Interviewer: The target is blasticidin-S deaminase from Actinomycetes, possibly just one domain of it: MTTLSFVAATELAATLGDDPNHTVAAAALGLNGNIYAGVNNHHFNGGPCAELVVLGVAARAHAGNLATMVAVGDGGRGVISPCGRCRQVMLDQHPDICVLVPLDD

The starting binder is this nanobody: QVQLVESGGGLVQAGDSLRLSCAASGRTENALISGWFRQALGKEREFVAVILKIIGKTYYTDSVKGRFTISRDNAKNTVYLQMNSLKPEDTAVYYCARLAPVGFGLRSSPVPDNYWGQGTQVTVSS

Co-folded model of the target and the binder:
């Protein structure tokens, strides 16, 4: 169910404000039905994207397999495509995960 | 500790309307997503409509768009689902829910703070 991860990420992104260090929210839906969410840490030296933070949250919560993932930018930017690093990590850890991407990307 | 009580279900004819109510008996401060799900006989529970606490925006599954409207009354801690132009395909047990993502909200607990109602039957005959 991709809608739940999208609405959770959208809600979290609305709380970010004008903070250049935290500009993207992400959320994942587990096969267990639970939602896991987090925000990025922006840094030119490779700070974690929001998707990677969510993977850590889910792992800490013992979520098991994740069904969906989405990232949403602050300031009304909407859904954001994952970068190559996040795509690789998500596929390695959750090979069946479905990632929402922008329609007009 | 928190109980969600649905009401307003019943047996109706195709084309009729129903309004479901979901009252919470306690605090749901960590539940940032409120909504309605349904489960038809022999099927998995599916999303119907949600309303976001912070943004206030609503989202609907495609099969109910334009017919169903979710709303809330914060003073009564109650969420509503207005169901118009009902079809036999809408027949299901309807559950209300208050959902809190892990890693988000007012708590740092790794355990989700989700609440579900007991369900109310909606049956739509042709």
């Amino acid at each position: 169910m991709t809608t739940l991860s999208f609405v959770a990420a959208t809600e979290l992104a609305a709380t970010l404000g004008d903070d250049p260090n935290h500009t993207v929210a992400a959320a994942a839906l587990g096969l267990n039905g639970n939602i896991y969410a987090g925000v990025n840490n922006h840094h030119f030296n490779g700070g974690p994207c929001a998707e990677l933070v969510v993977l850590g949250v889910a792992a800490r919560a013992h979520a098991g397999n994740l069904a969906t993932m989405v990232a949403v930018g602050d300031g009304g930017r909407g859904v954001i495509s994952p970068c190559g690093r996040c795509r690789q990590v998500m596929l390695d850890q959750h090979p069946d995960i479905c990632v929402l991407v922008p329609l007009d990307d | 500790q928190v109980q969600l009580v649905e009401s307003g279900g019943g047996l109706v004819q195709a084309g009729d309307s129903l309004r479901l109510s979901c009252a919470a008996s306690g605090r749901t401060e960590n539940a940032l997503i409120s909504g309605w799900f349904r489960q038809a006989l022999g099927k998995e529970r599916e999303f119907v409509a949600v309303i976001l606490k912070i943004i206030g925006k609503t989202y609907y599954t495609d099969s109910v768009k334009g017919r169903f409207t979710i709303s809330r009354d914060n003073a009564k801690n109650t969420v509503y689902l207005q169901m118009n132009s009902l079809k036999p395909e809408d027949t299901a047990v309807y559950y209300c829910a208050r959902l809190a993502p892990v890693g988000f909200g007012l708590r740092s607990s790794p355990v989700p703070d989700n609440y579900w109602g007991q369900g109310t039957q909606v049956t739509v005959s042709s």

Where do they meet?

Designer: Numbering sequentially along each chain, the site centres on a target helix, from Leu4 to Thr15, and a strand around Asn34 and Ile35. The binder's CDR1, CDR2 and framework cover the helix, while CDR3 reaches the strand. All structures and binding effects here are a model's predictions, presumably reasonable but unmeasured.

Interviewer: How does the first round, I54K with G103N, fare?

Designer: Binder Ile54 in CDR2 rests against target Glu11 and hydrogen-bonds to it through its backbone; Gly103 in CDR3 grazes target Ala37 and Val57. The pair ranks far worse. No reliable pose emerges, and neither substitution can be singled out.

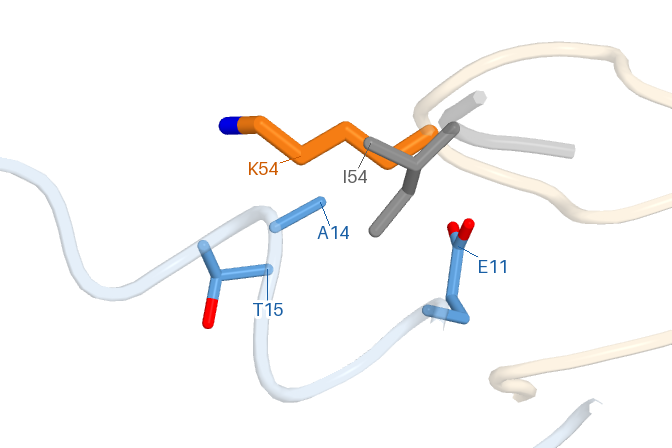
I54K beside target Glu11, Ala14 and Thr15, with the old side chain gray, the new one orange and target residues blue. Each close-up shows one of several predicted models, with close polar atoms joined by dashes; the text goes by what most predictions agree on, which may be fewer bonds.

Interviewer: What about Y59M?

Designer: Tyr59 in CDR2 lies against target Phe6 and Val7. Computed binding goes down. Methionine may fit this surface less well, but the pose is too uncertain to tell.

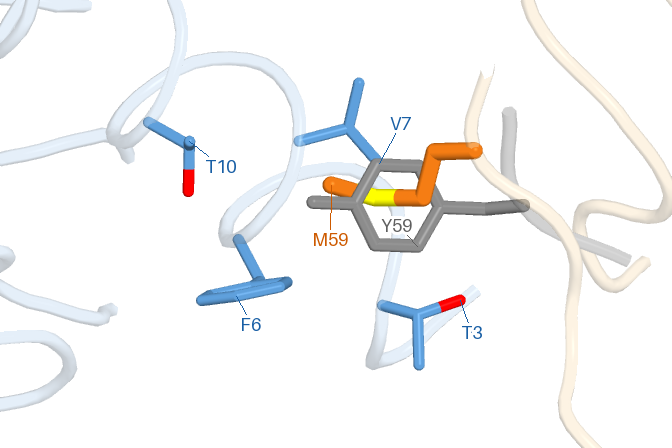
Y59M with target Thr3, Phe6, Val7 and Thr10.

Interviewer: And I33F with I54V?

Designer: Ile33 in CDR1 contacts target Val7 and Ala8, while Ile54 holds target Glu11. This variant underperforms badly in silico, with no dependable pose. Phenylalanine might crowd the helix, though valine could also contribute.

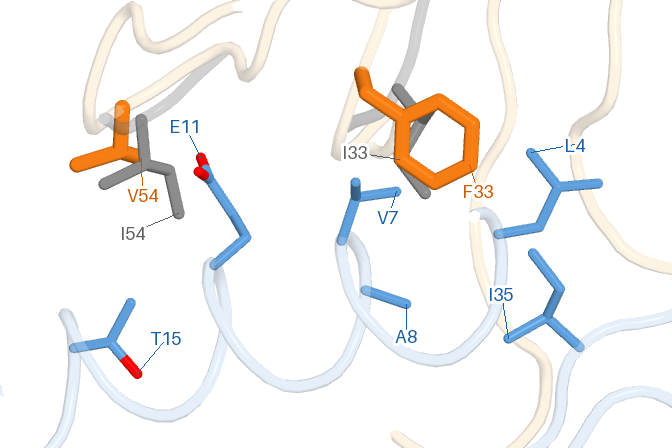
I33F and I54V near target Val7, Ala8 and Glu11.

Interviewer: What does P112R do?

Designer: Pro112 in CDR3 sits against target Asn34. The predicted effect is strongly negative. No trustworthy pose explains it, but proline's rigid ring may help shape the loop.

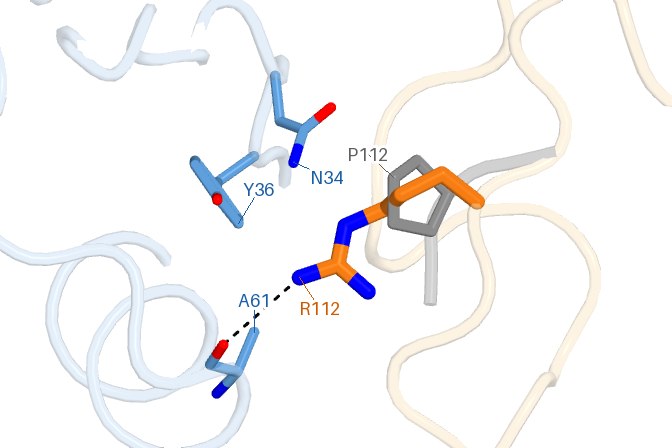
P112R with target Asn34, Tyr36 and Ala61.

Interviewer: How about I55T?

Designer: Ile55 in CDR2 touches target Thr10, Glu11 and Ala14. The ranking hardly moves, so isoleucine stays. Threonine contacts Glu11 and hydrogen-bonds to it through both backbone and side chain, perhaps offsetting the lost nonpolar contact.

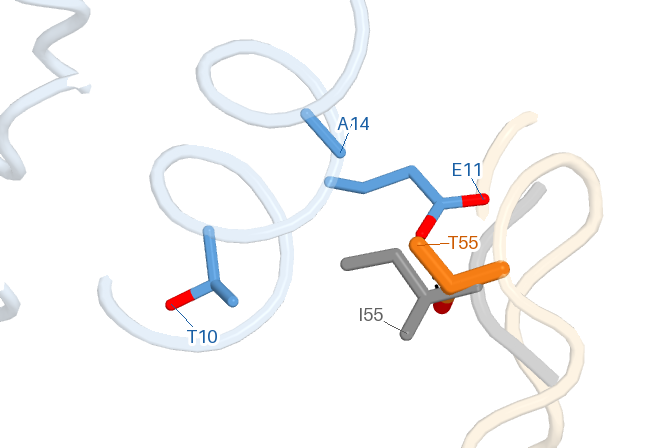
I55T with target Thr10, Glu11 and Ala14.

Interviewer: And F104H with P112S?

Designer: In CDR3, Phe104 leans on target Leu12, and Pro112 on target Asn34. Together the substitutions rank worse. Both new residues only brush those partners; lost contact or a looser loop could be responsible.

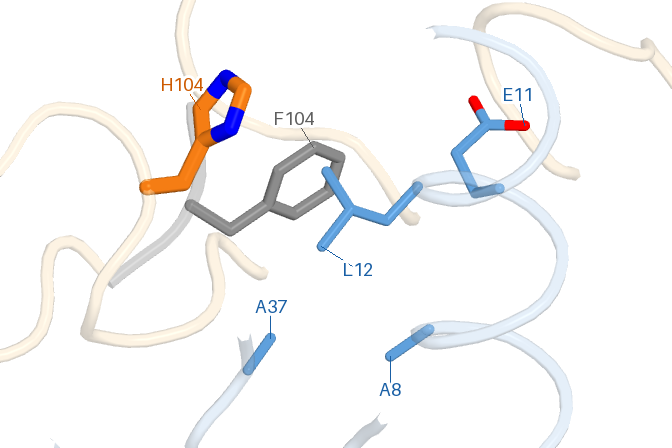
F104H with target Ala8, Glu11, Leu12 and Ala37.

Interviewer: What happens with L52G and R107K?

Designer: Leu52 in CDR2 contacts target Val7 and Glu11; Arg107 in CDR3 has no lasting partner on the target. The pair outperforms the start in silico and becomes the working design. Gly52 scarcely reaches the helix, Lys107 remains unengaged, and binder Ile33 gains target Leu4. Removing bulk may let the loops settle, but neither substitution is tested alone.

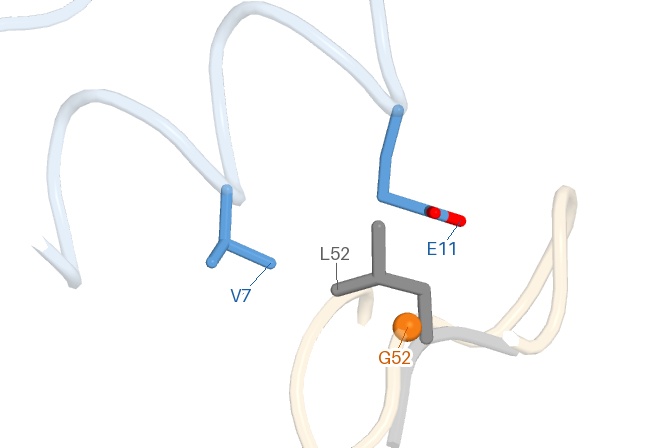
L52G with target Val7 and Glu11.

Interviewer: On that background, what does L99V do?

Designer: Leu99 in CDR3 meets target Ile35. Computed binding drops. Valine hardly reaches Ile35, and although binder Ile54 gains target Thr15, leucine's extra length seems to matter for this hydrophobic contact.

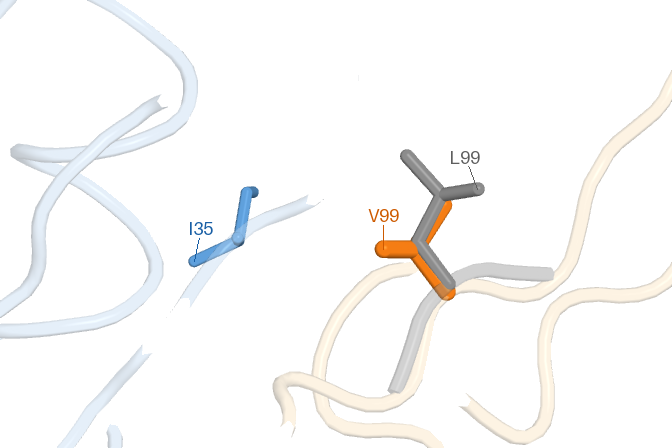
L99V with target Ile35.

Interviewer: And I54P with P110Y?

Designer: Ile54 has its backbone bond to target Glu11, and Pro110 in CDR3 touches target Arg60 and Ala61. The result ranks far worse. Pro54 contacts target Glu11 and Thr15 without the hydrogen bond, and Tyr110 keeps only Arg60. Proline has no backbone NH to donate, a plausible cause that this pair cannot isolate.

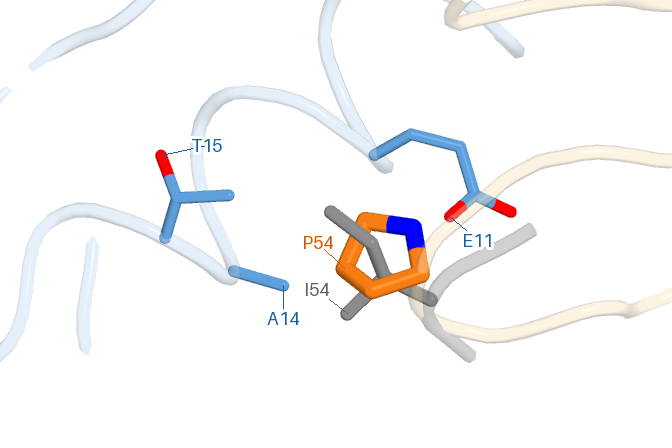
I54P with target Glu11, Ala14 and Thr15.

Interviewer: What about I54K alone?

Designer: Ile54 both touches and bonds to target Glu11. Computed binding holds level, and lysine is not adopted. It keeps the backbone bond while leaning on target Ala14, suggesting that the bond matters more than the side chain. This casts suspicion on G103N in the first round, though the background differs.

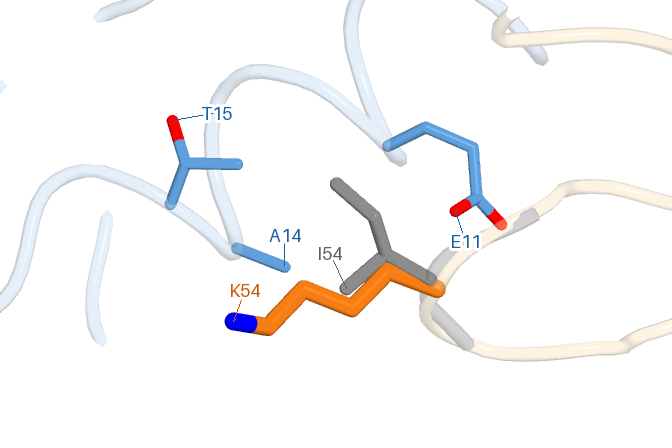
I54K with target Glu11, Ala14 and Thr15.

Interviewer: How does F104M fare?

Designer: Phe104 rests on target Leu12. The predicted effect is neutral, so phenylalanine stays. Methionine skims target Leu12 and Ala37, while binder Leu32 picks up Leu12, possibly compensating.

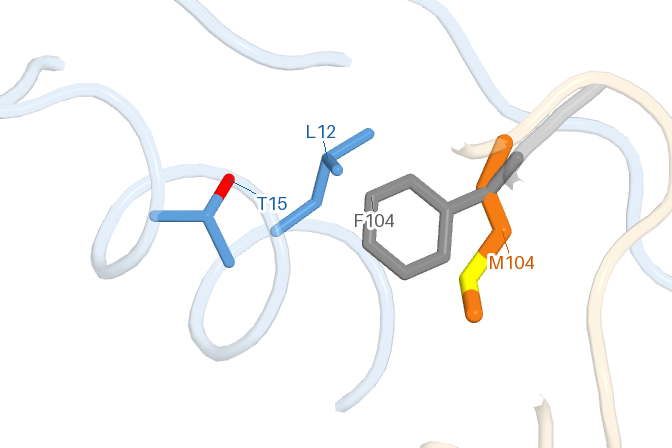
F104M with target Leu12 and Thr15.

Interviewer: And P110N?

Designer: Pro110 lies against target Arg60 and Ala61. The variant ranks about the same and is set aside. Asparagine keeps both contacts and adds a hydrogen bond to the Arg60 backbone, which may merely replace one with water.

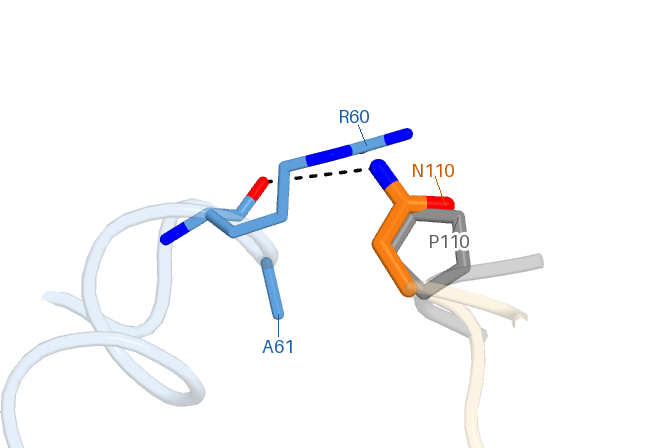
P110N with target Arg60 and Ala61.

Interviewer: What does Y59I do?

Designer: In the working design, Tyr59 covers target Thr3, Phe6 and Val7. Isoleucine underperforms in silico, despite touching all three. Binder Phe37 loses target Leu4, while binder Val50, Gly56 and Lys57 gain helix contacts, so the contacts give no clear explanation.

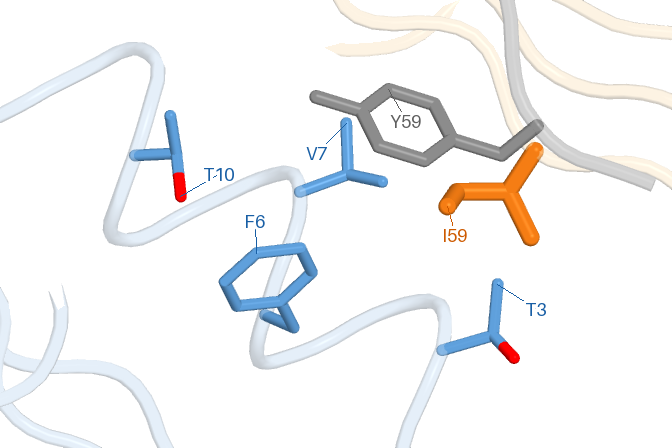
Y59I with target Thr3, Phe6, Val7 and Thr10.

Interviewer: And Y59Q?

Designer: It replaces the same ring over target Thr3, Phe6 and Val7. Computed binding is essentially unchanged, and tyrosine stays. Glutamine keeps those partners; among other adjustments, binder Gly56 gains a backbone bond to target Glu11 and Ile55 loses some helix contact. An aromatic ring appears dispensable, and the polar tip that glutamine shares with tyrosine may help.

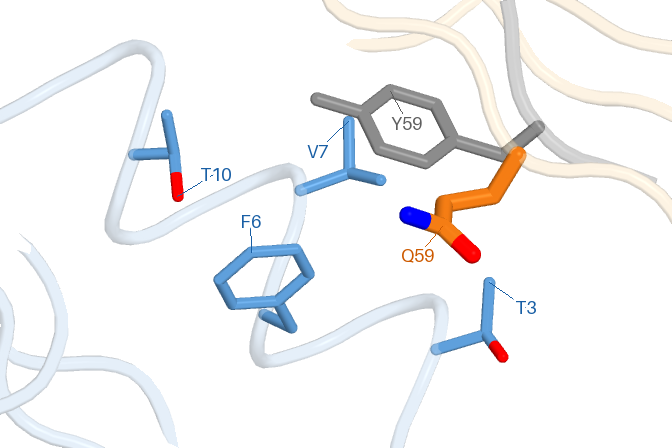
Y59Q with target Thr3, Phe6, Val7 and Thr10.

Interviewer: What about F104E?

Designer: Phe104 offers target Leu12 a hydrophobic face. Glutamate performs comparably in silico and is not kept. It only grazes target Ala37, so the ring's contact with Leu12 seems to contribute little. That hints at P112S as the liability in its earlier pairing.

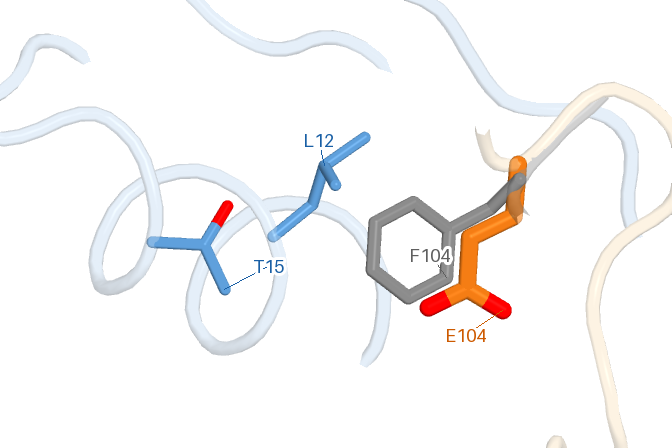
F104E with target Leu12 and Thr15.

Interviewer: And P110Y by itself?

Designer: Pro110 contacts target Arg60 and Ala61. The ranking is about level, leaving the working design unchanged. Tyrosine keeps both partners, so the large loss with I54P probably comes from that proline, or from the combination.

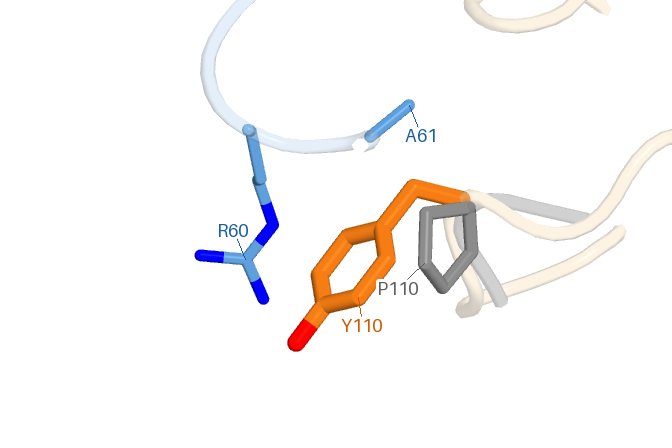
P110Y with target Arg60 and Ala61.

Interviewer: How do Y59S and P112Y fare together?

Designer: Tyr59 spans target Thr3, Phe6 and Val7, and Pro112 meets target Asn34. The predicted effect is negative. Serine just brushes Thr3 and Val7, Tyr112 finds no stable partner, and other contacts reshuffle. Either shortened reach or an altered CDR3 could account for it.

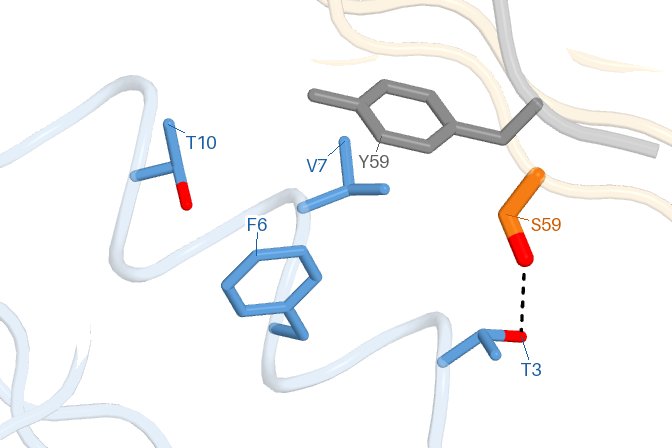
Y59S with target Thr3, Phe6, Val7 and Thr10.

Interviewer: What does G103D do?

Designer: Gly103 makes only glancing contact with target Ala37 and Val57. Computed binding goes up, and this becomes the working design. Aspartate has no persistent target contact, but the binder repositions. Its Leu32 gains target Leu12, and Phe47 and Val50 meet target Leu4 as Ile33 leaves it; contacts with target Thr3 and Phe6 are lost. The benefit looks indirect, perhaps through the shape of CDR3.

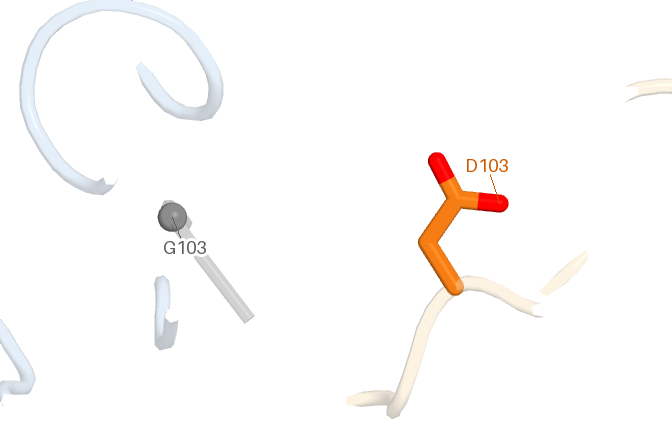
G103D, with the old binder laid onto the new pose and no target residue close enough to draw.

Interviewer: And P101L?

Designer: Pro101 in CDR3 now only skims target Ile35. The substitution ranks worse. Leucine reaches target Leu12, Ile35 and Ala37, and the pose moves again, restoring backbone bonds from binder Val102 to the strand. However, the new helix contacts of binder Leu32, Phe47 and Val50 disappear, and they may be worth more.

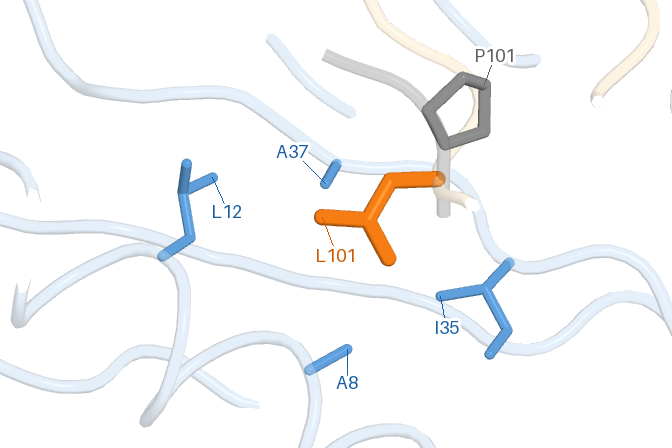
P101L with target Ala8, Leu12, Ile35 and Ala37.

Interviewer: Which design comes out best overall?

Designer: The one carrying L52G, G103D and R107K, which ranks far better than the start, with moderate confidence in its predicted interface. Its sequence is: QVQLVESGGGLVQAGDSLRLSCAASGRTENALISGWFRQALGKEREFVAVIGKIIGKTYYTDSVKGRFTISRDNAKNTVYLQMNSLKPEDTAVYYCARLAPVDFGLKSSPVPDNYWGQGTQVTVSS

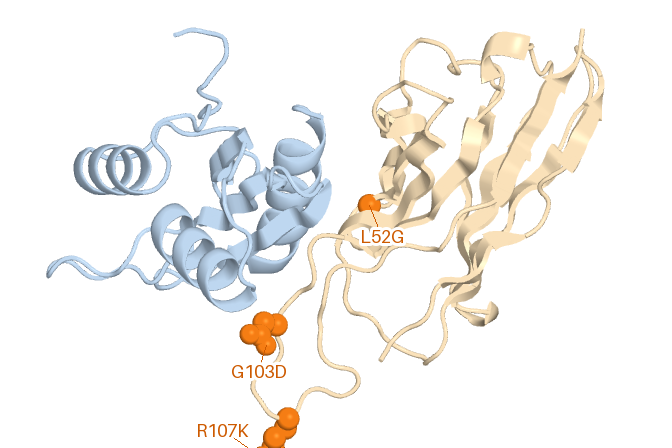
The final complex, target pale blue and binder pale orange, with side chains that differ from the start as orange spheres.

Interviewer: What does this target want from a binder?

Designer: The predictions favor hydrophobic cover along the helix: binder Phe37, Phe47 and Val50 on target Leu4, Ile33 and Tyr59 on target Val7, and Leu32 and Val102 on target Leu12. The backbone of binder residues 53 to 55 holds target Glu11. At the strand, binder Leu99 and Ala100 meet target Ile35, while Asn114 and Trp116 supply hydrogen bonds.

In the binder, they also favor aspartate at 103, glycine at 52 together with lysine at 107, and tyrosine or glutamine at 59. Positions 104 and 110 accept varied side chains, at least before the pose changes. They argue against proline at 54, a shorter side chain at 99, methionine or isoleucine at 59, leucine at 101 and replacing Pro112. Extra contacts alone do not ensure better computed binding, especially when they cost the hold on the helix.